# A minibinder against a winged helix DNA-binding protein

The target, a winged helix DNA-binding protein from the Terrabacteria group: MTQNQKDRRMLGAMLRIPFQAIVARINEGLRTRGFTDLRPAHFVIFQHIHPEGSHLTELAEQAQITKQSAGALVDHLMACGYIERLPDPNDGRAKIVRLTERGRELEKAAREILSQVEQEWAEQLGDERLTQLKQTLKDLIALIEEGAKS

The starting minibinder, 71 residues long: SDEILDELVRLAIEAYENGDEEAVREYFRQIKEYAEENGISDKYINLAIDFANIGFPEPAVEMLELYQESQ

Backbone model:
Amino acid sequence: MTQNQKDRRMLGAMLRIPFQAIVARINEGLRTRGFTDLRPAHFVIFQHIHPEGSHLTELAEQAQITKQSAGALVDHLMACGYIERLPDPNDGRAKIVRLTERGRELEKAAREILSQVEQEWAEQLGDERLTQLKQTLKDLIALIEEGAKS
Amino acid sequence: SDEILDELVRLAIEAYENGDEEAVREYFRQIKEYAEENGISDKYINLAIDFANIGFPEPAVEMLELYQESQ
């Protein structure tokens, strides 16, 4: 092993770089498939929307942005026809956002692109190594979420 | 338009294009501070600050570019 091949990046960069690569691939793939009215920022919130609905406050927390910023991203997604707001069936005073039919087409396209990226990475790294990485990230996320409850 | 904010925005975008990660972080810090001190509540500036805060400089800079286009 040569010194020039050692990676001295901090953990934050080691997480951010693969994430940014995924976002870039999804954005380009979506444009190629005719979804040209989105920016990477909109996908940051779109990925958290449950098919059956999500509350805006939950989306803001999951994306780690302010409710005001989450609202602006949601408004754009609504204007493009990807999501809709409707009364929460369990709390008539609350609103949820959920995917429209066009939004489900967007989600399907994004999942296909992500699957392609993961397949390419699995070919280079090995299926077992990629699976282990994903499991380790899940464990780390659980630790972070448990700490936030305190 | 706000000349100080516009210049900070331009500098942050330029720093990003040059790959100067430290300058990008510093200009976003200045944008946030200036916006807070001056009561600026622009949707693109707010989004840019939020994305920079959580370590996503590419979306953050993209919001600054949209801010410039909206001027």

The site on the target combines helical residues (Arg16, Phe19, Gln20, Pro40, Ala41, Val44, Ala63, Gln68, Ser69, Ala72 and Leu73) with loop residues (Arg39, Gln64, Ile65 and Thr66). It offers nonpolar surface, hydrogen-bonding groups and positive charge.

All structures and binding effects described here are computed, and none is measured. The starting design cannot be placed on the target with confidence. Each variant makes one substitution in the binder and is compared with the running best, which is initially the starting design.

1. L66Y, in binder helix 4, is predicted to impair binding. It exchanges an aliphatic side chain for a larger aromatic one with a hydroxyl. Neither design has a reliable placement on the target, so contacts cannot explain the result. Leu66 stays.

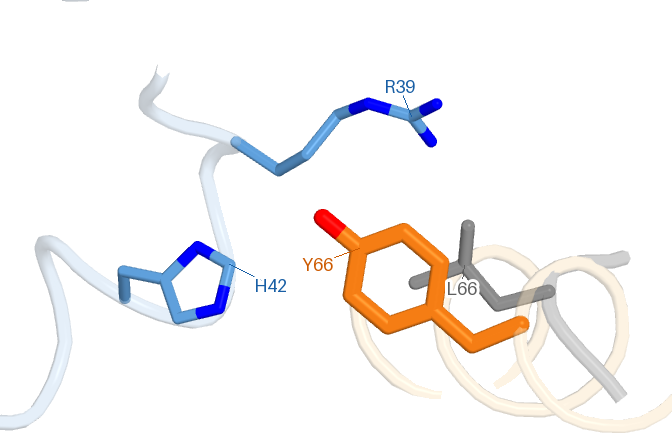
L66Y is shown with target Arg39 and His42, with the old side chain in gray, the new one in orange and target residues in blue. Dashes in these pictures mark polar contacts in a single prediction; a bond that most other predictions lack is treated as absent in the text.

2. D50N, in helix 3, ranks worse. Asparagine keeps roughly the shape of aspartate but lacks its charge, which suggests that the carboxylate is useful, although both complexes are too uncertain to identify a partner. The binder keeps Asp50.

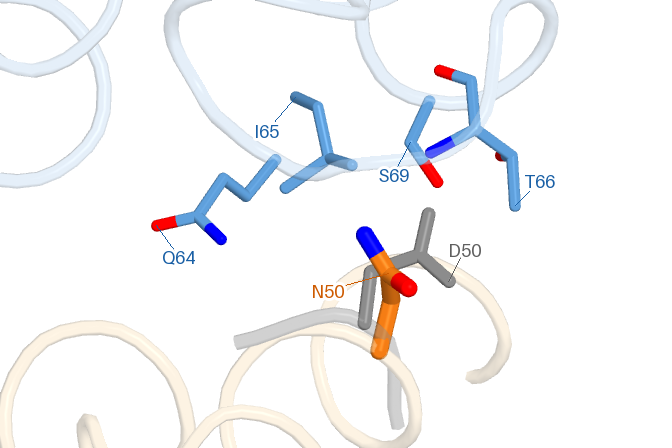
D50N is shown with target Gln64, Ile65, Thr66 and Ser69.

3. P57V, in helix 4, is predicted to be neutral. Replacing the proline ring with a small branched side chain leaves the binding mode unresolved, and the starting design remains the running best.

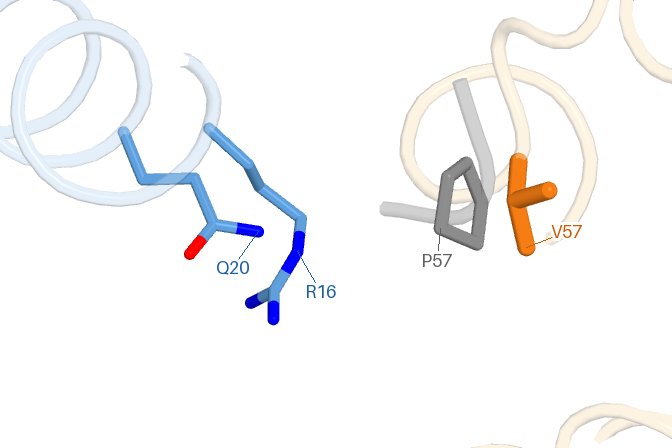
P57V is shown with target Arg16 and Gln20.

4. With L47I, in helix 3, predicted binding is far stronger. The binder now takes a defined position, with its Ile47 resting against target Ser69 and Leu73. Isoleucine has the same size as leucine but branches closer to the backbone, so the gain plausibly reflects a better fit to this target helix. L47I is carried forward.

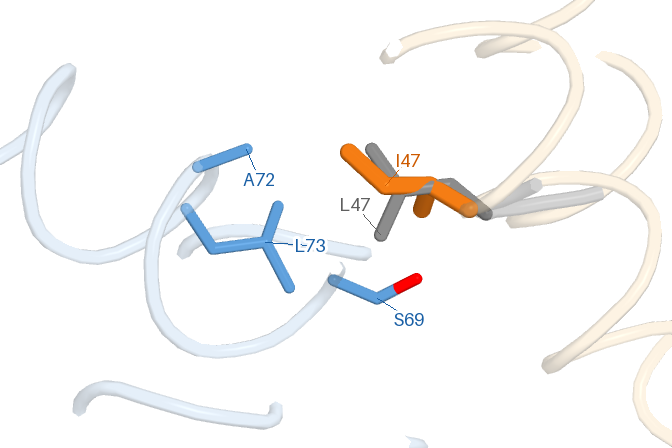
L47I is shown with target Ser69, Ala72 and Leu73.

5. L66Y, now made in the L47I design, is predicted to be strongly deleterious. Binder Leu66 lies against target Arg39, and tyrosine keeps that contact while adding a hydrogen bond. However, the same arginine loses its packing with binder Met63 and its salt bridge to binder Glu69. The ring appears to disturb more than its hydroxyl repays, and Leu66 is retained.

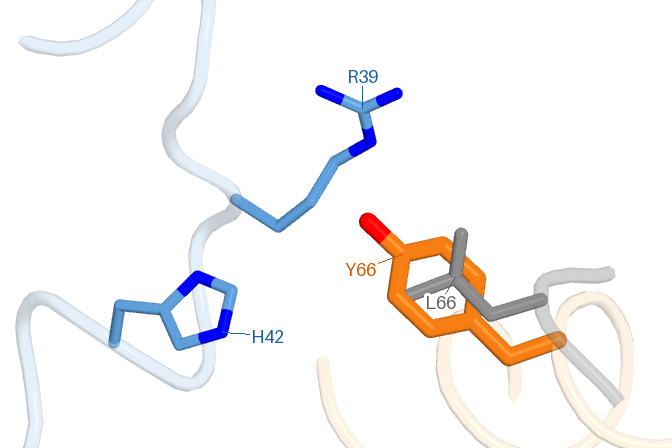
L66Y is shown with target Arg39 and His42.

6. E58N, in helix 4, is predicted to improve binding. Both side chains only graze target Pro40, so the contacts do not account for the gain. Removing a negative charge from the edge of the interface is one possible cause. L47I/E58N becomes the running best.

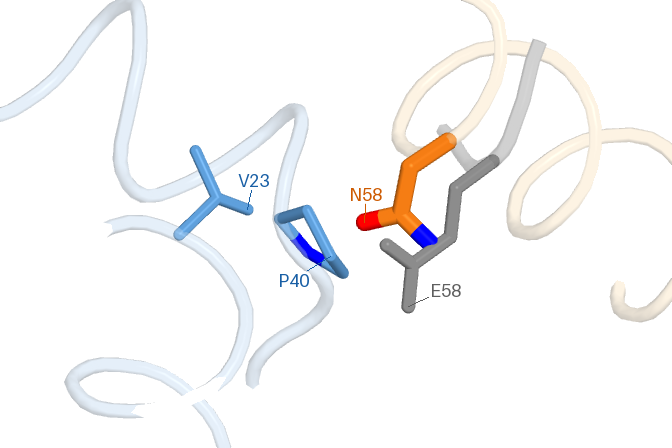
E58N is shown with target Val23 and Pro40.

7. For L66Q, the predicted effect is strongly negative. Glutamine still lies against target Arg39 and also hydrogen-bonds to it, but binder Glu62 no longer packs against that arginine. As with tyrosine, a new polar contact comes with a loss nearby, suggesting that leucine better supports the arrangement around the arginine. The substitution is dropped.

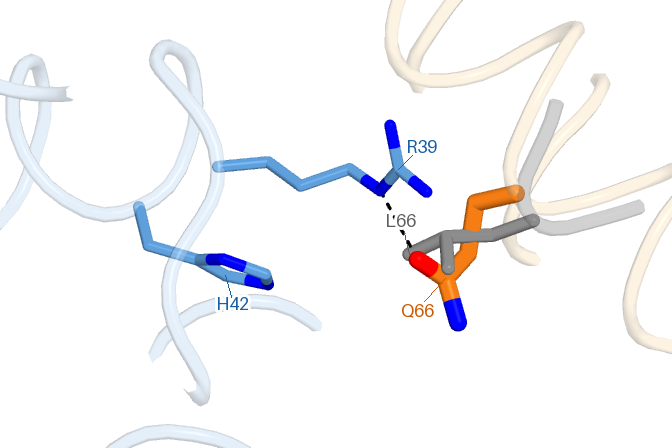
L66Q is shown with target Arg39 and His42.

8. P59I, in helix 4, is predicted to be beneficial. Both residues contact target Pro40 and Ala41, and the differences appear elsewhere. Hydrogen bonds involving backbone now link binder Asn46 to target Ser69 and binder Gly55 to target Arg16, while binder Asn58 gains a hydrogen bond to target Gln20. Binder Glu65 and Glu69 lose their salt bridges to target Arg39. Removing proline's backbone constraint may let the binder settle differently across the site. The running best is now L47I/E58N/P59I.

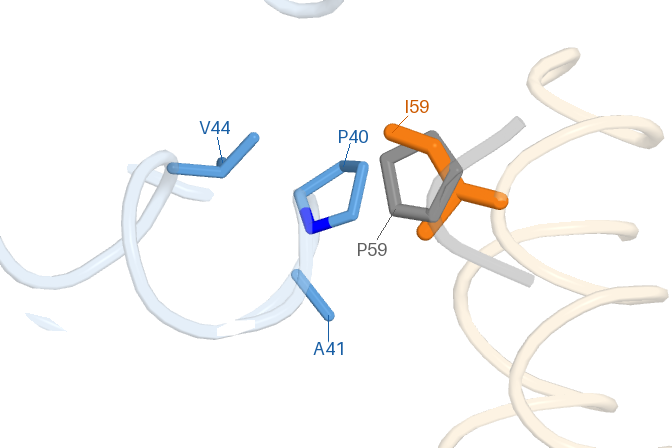
P59I is shown with target Pro40, Ala41 and Val44.

9. S41D, in a binder loop, leaves predicted binding essentially unchanged. Serine and aspartate each hydrogen-bond to target Gln68, whose neutral amide seems to accept either partner. The binder keeps Ser41.

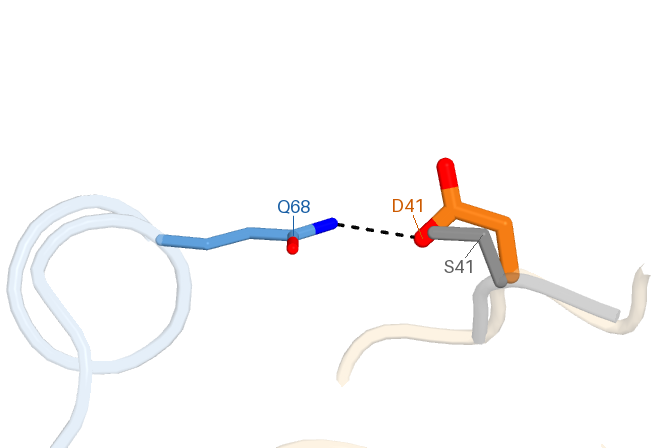
S41D is shown with target Gln68.

10. L66Y, made this time in L47I/E58N/P59I, ranks worse. Tyrosine sits against target Arg39 as leucine does, here without a hydrogen bond. The contacts do not explain the penalty, but its direction agrees with the earlier substitutions at this position. Leu66 stays in the binder.

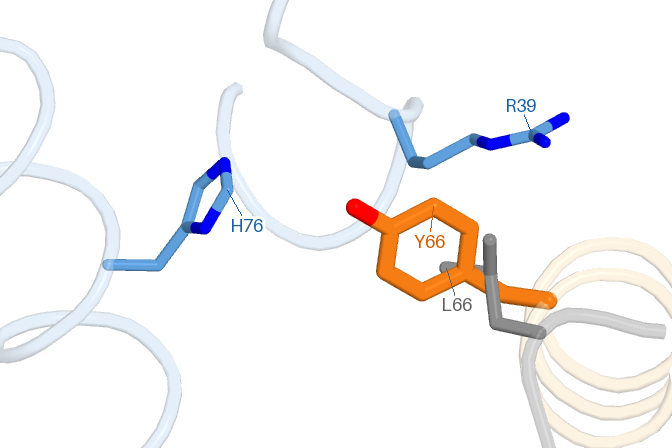
L66Y is shown with target Arg39 and His76.

11. With I54K, in helix 3, predicted binding is weaker. Lysine preserves isoleucine's contact with target Gln64 and adds a hydrogen bond to the backbone of target Ala63. At target Arg39, the salt bridges from binder Glu65 and Glu69 return, while packing by binder Glu62 is lost. The polar gains may not offset the cost of confining a flexible, charged side chain against the target loop. Ile54 is retained.

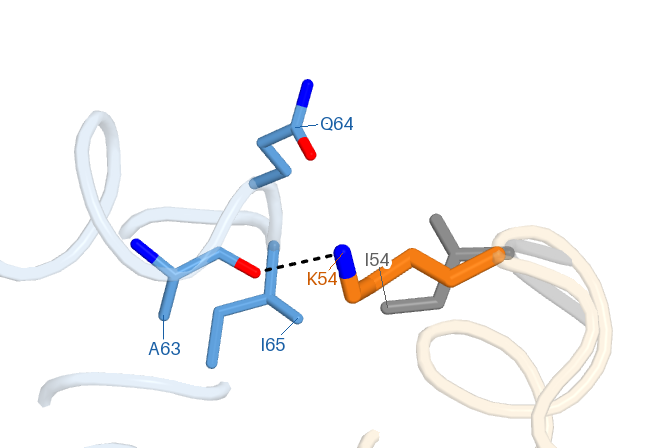
I54K is shown with target Ala63, Gln64 and Ile65.

12. I47E is predicted to impair binding severely. Isoleucine fits against target Ser69 and Leu73, whereas with glutamate the binder no longer has a dependable position on the target. A likely reason is the cost of stripping water from a carboxylate beside the target's nonpolar leucine. The substitution is discarded.

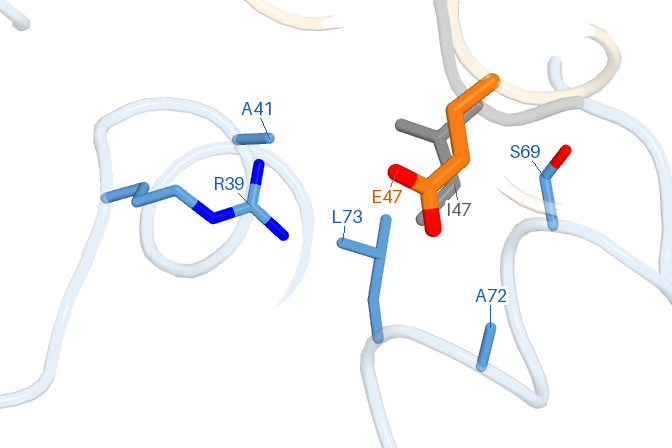
I47E is shown with target Arg39, Ala41, Ser69, Ala72 and Leu73.

13. N58H ranks about level with the running best. Asparagine's hydrogen bond to target Gln20 gives way to packing by the histidine. The backbone hydrogen bond between binder Gly55 and target Arg16 disappears, as do binder Glu62's packing and salt bridge with target Arg39. These contacts appear dispensable or compensated. Histidine is mostly uncharged at neutral pH, which fits the idea that E58N helps by removing charge. Asn58 is kept.

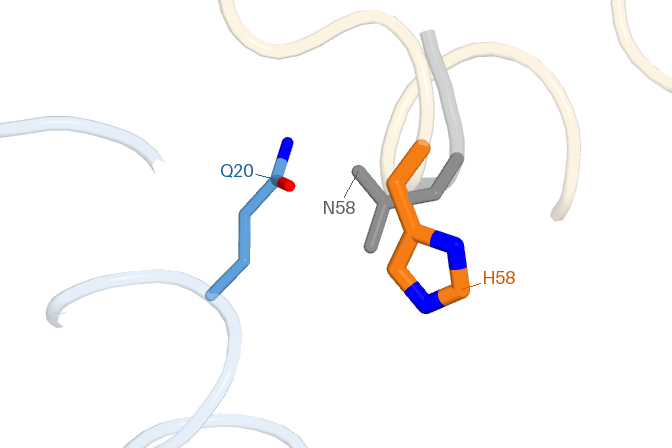
N58H is shown with target Gln20.

14. For I59A, the predicted effect is neutral. Alanine still touches target Ala41 but no longer reaches target Pro40. Target Gln20 trades its hydrogen bond with binder Asn58 for a backbone one with binder Gly55. Target Arg39 regains salt bridges to binder Glu65 and Glu69 and loses packing with binder Glu62. Since so small a side chain suffices, the benefit of P59I probably owes more to removing proline than to adding bulk. Ile59 remains.

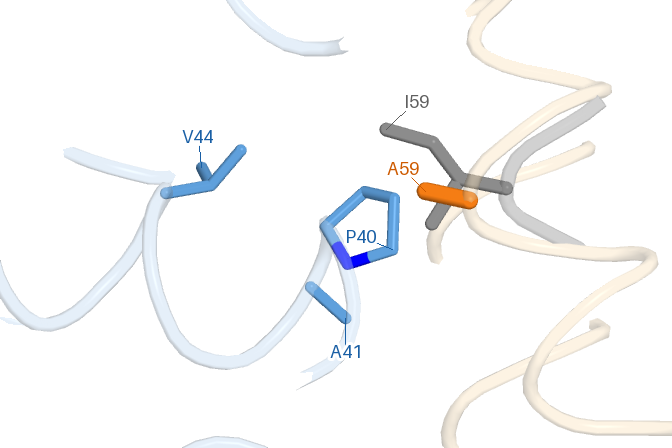
I59A is shown with target Pro40, Ala41 and Val44.

15. I47L, which restores the starting residue, is predicted to be deleterious. Leucine still meets target Ser69 and Leu73, but binder Asn46 loses its backbone hydrogen bond to that serine. Packing is also lost between binder Phe51 and target Ile65, and between binder Glu62 and target Pro40. Branching at position 47 thus seems to influence how the whole binder sits, and isoleucine is retained.

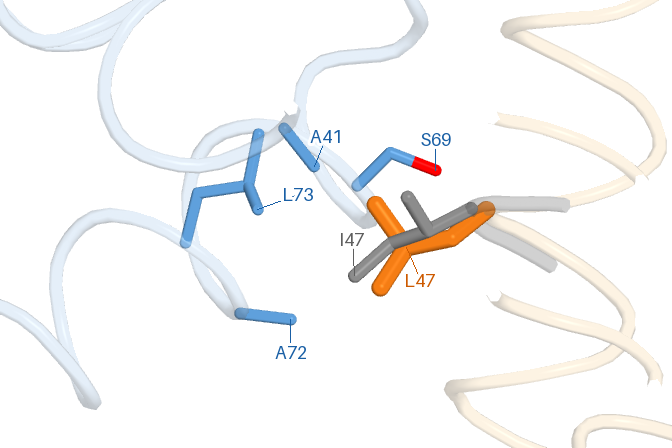
I47L is shown with target Ala41, Ser69, Ala72 and Leu73.

16. D50Y ranks far worse. Binder Asp50 nestles against target Ile65 and Thr66, hydrogen-bonding to both the backbone and side chain of that threonine and to target Ser69. With tyrosine, no reliable bound arrangement emerges. A compact carboxylate suits this cluster of hydrogen-bond donors, and a bulky ring probably cannot take its place. The earlier decline with D50N suggests that charge matters as well as size. Asp50 is kept.

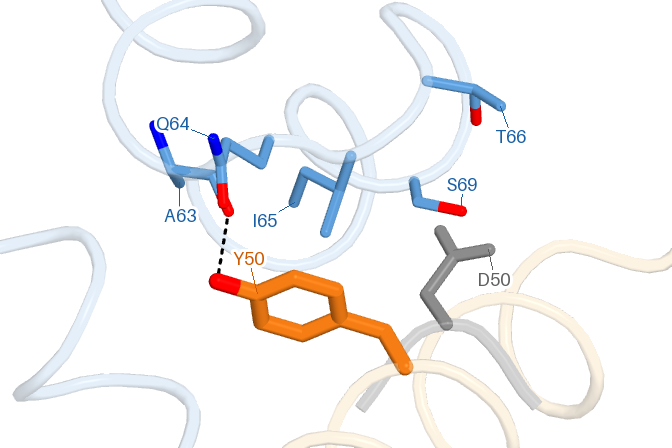
D50Y is shown with target Ala63, Gln64, Ile65, Thr66 and Ser69.

The best design overall is L47I/E58N/P59I. It ranks far better than the starting design, and its interface is predicted with confidence.

Its sequence is: SDEILDELVRLAIEAYENGDEEAVREYFRQIKEYAEENGISDKYINIAIDFANIGFPNIAVEMLELYQESQ

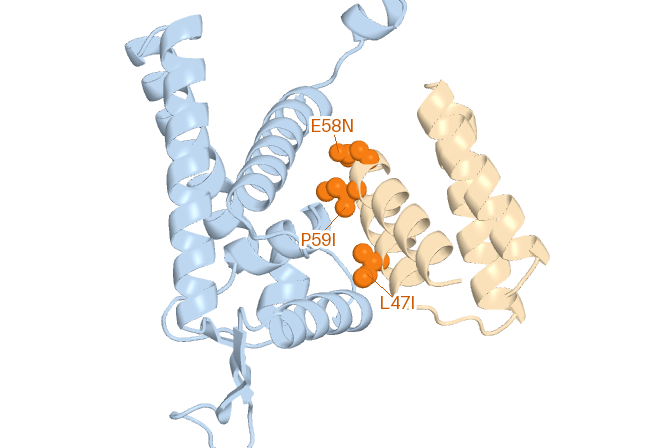
The whole complex is shown with the target in pale blue, the binder in pale orange and the L47I/E58N/P59I side chains as orange spheres.

Against this target, the predictions favor a binder anchored by two positions in helix 3: isoleucine at 47, against target Ser69 and Leu73, and aspartate at 50, accepting hydrogen bonds from target Thr66 and Ser69. Even their close relatives, leucine and asparagine, rank worse. Aliphatic side chains are also preferred over the alternatives tried at binder position 54, where isoleucine meets target Gln64, and at 66, where leucine meets target Arg39.

In the modelled interface, binder Phe51 covers target Ala41, Val44, Ile65 and Leu73; binder Phe56 lies against target Arg16, Phe19 and Gln20; and binder Glu62 and Met63 flank target Arg39. These binder positions are not varied, so their preferences remain untested. Elsewhere the predictions allow the binder some latitude: serine or aspartate at 41, asparagine or histidine at 58, and isoleucine or alanine at 59.

The predictions disfavor glutamate at binder positions 47 and 58, a large ring at 50, lysine at 54, proline at 59, and tyrosine or glutamine at 66. Where an aliphatic side chain already fits this target, they favor keeping it over trading it for an extra hydrogen bond.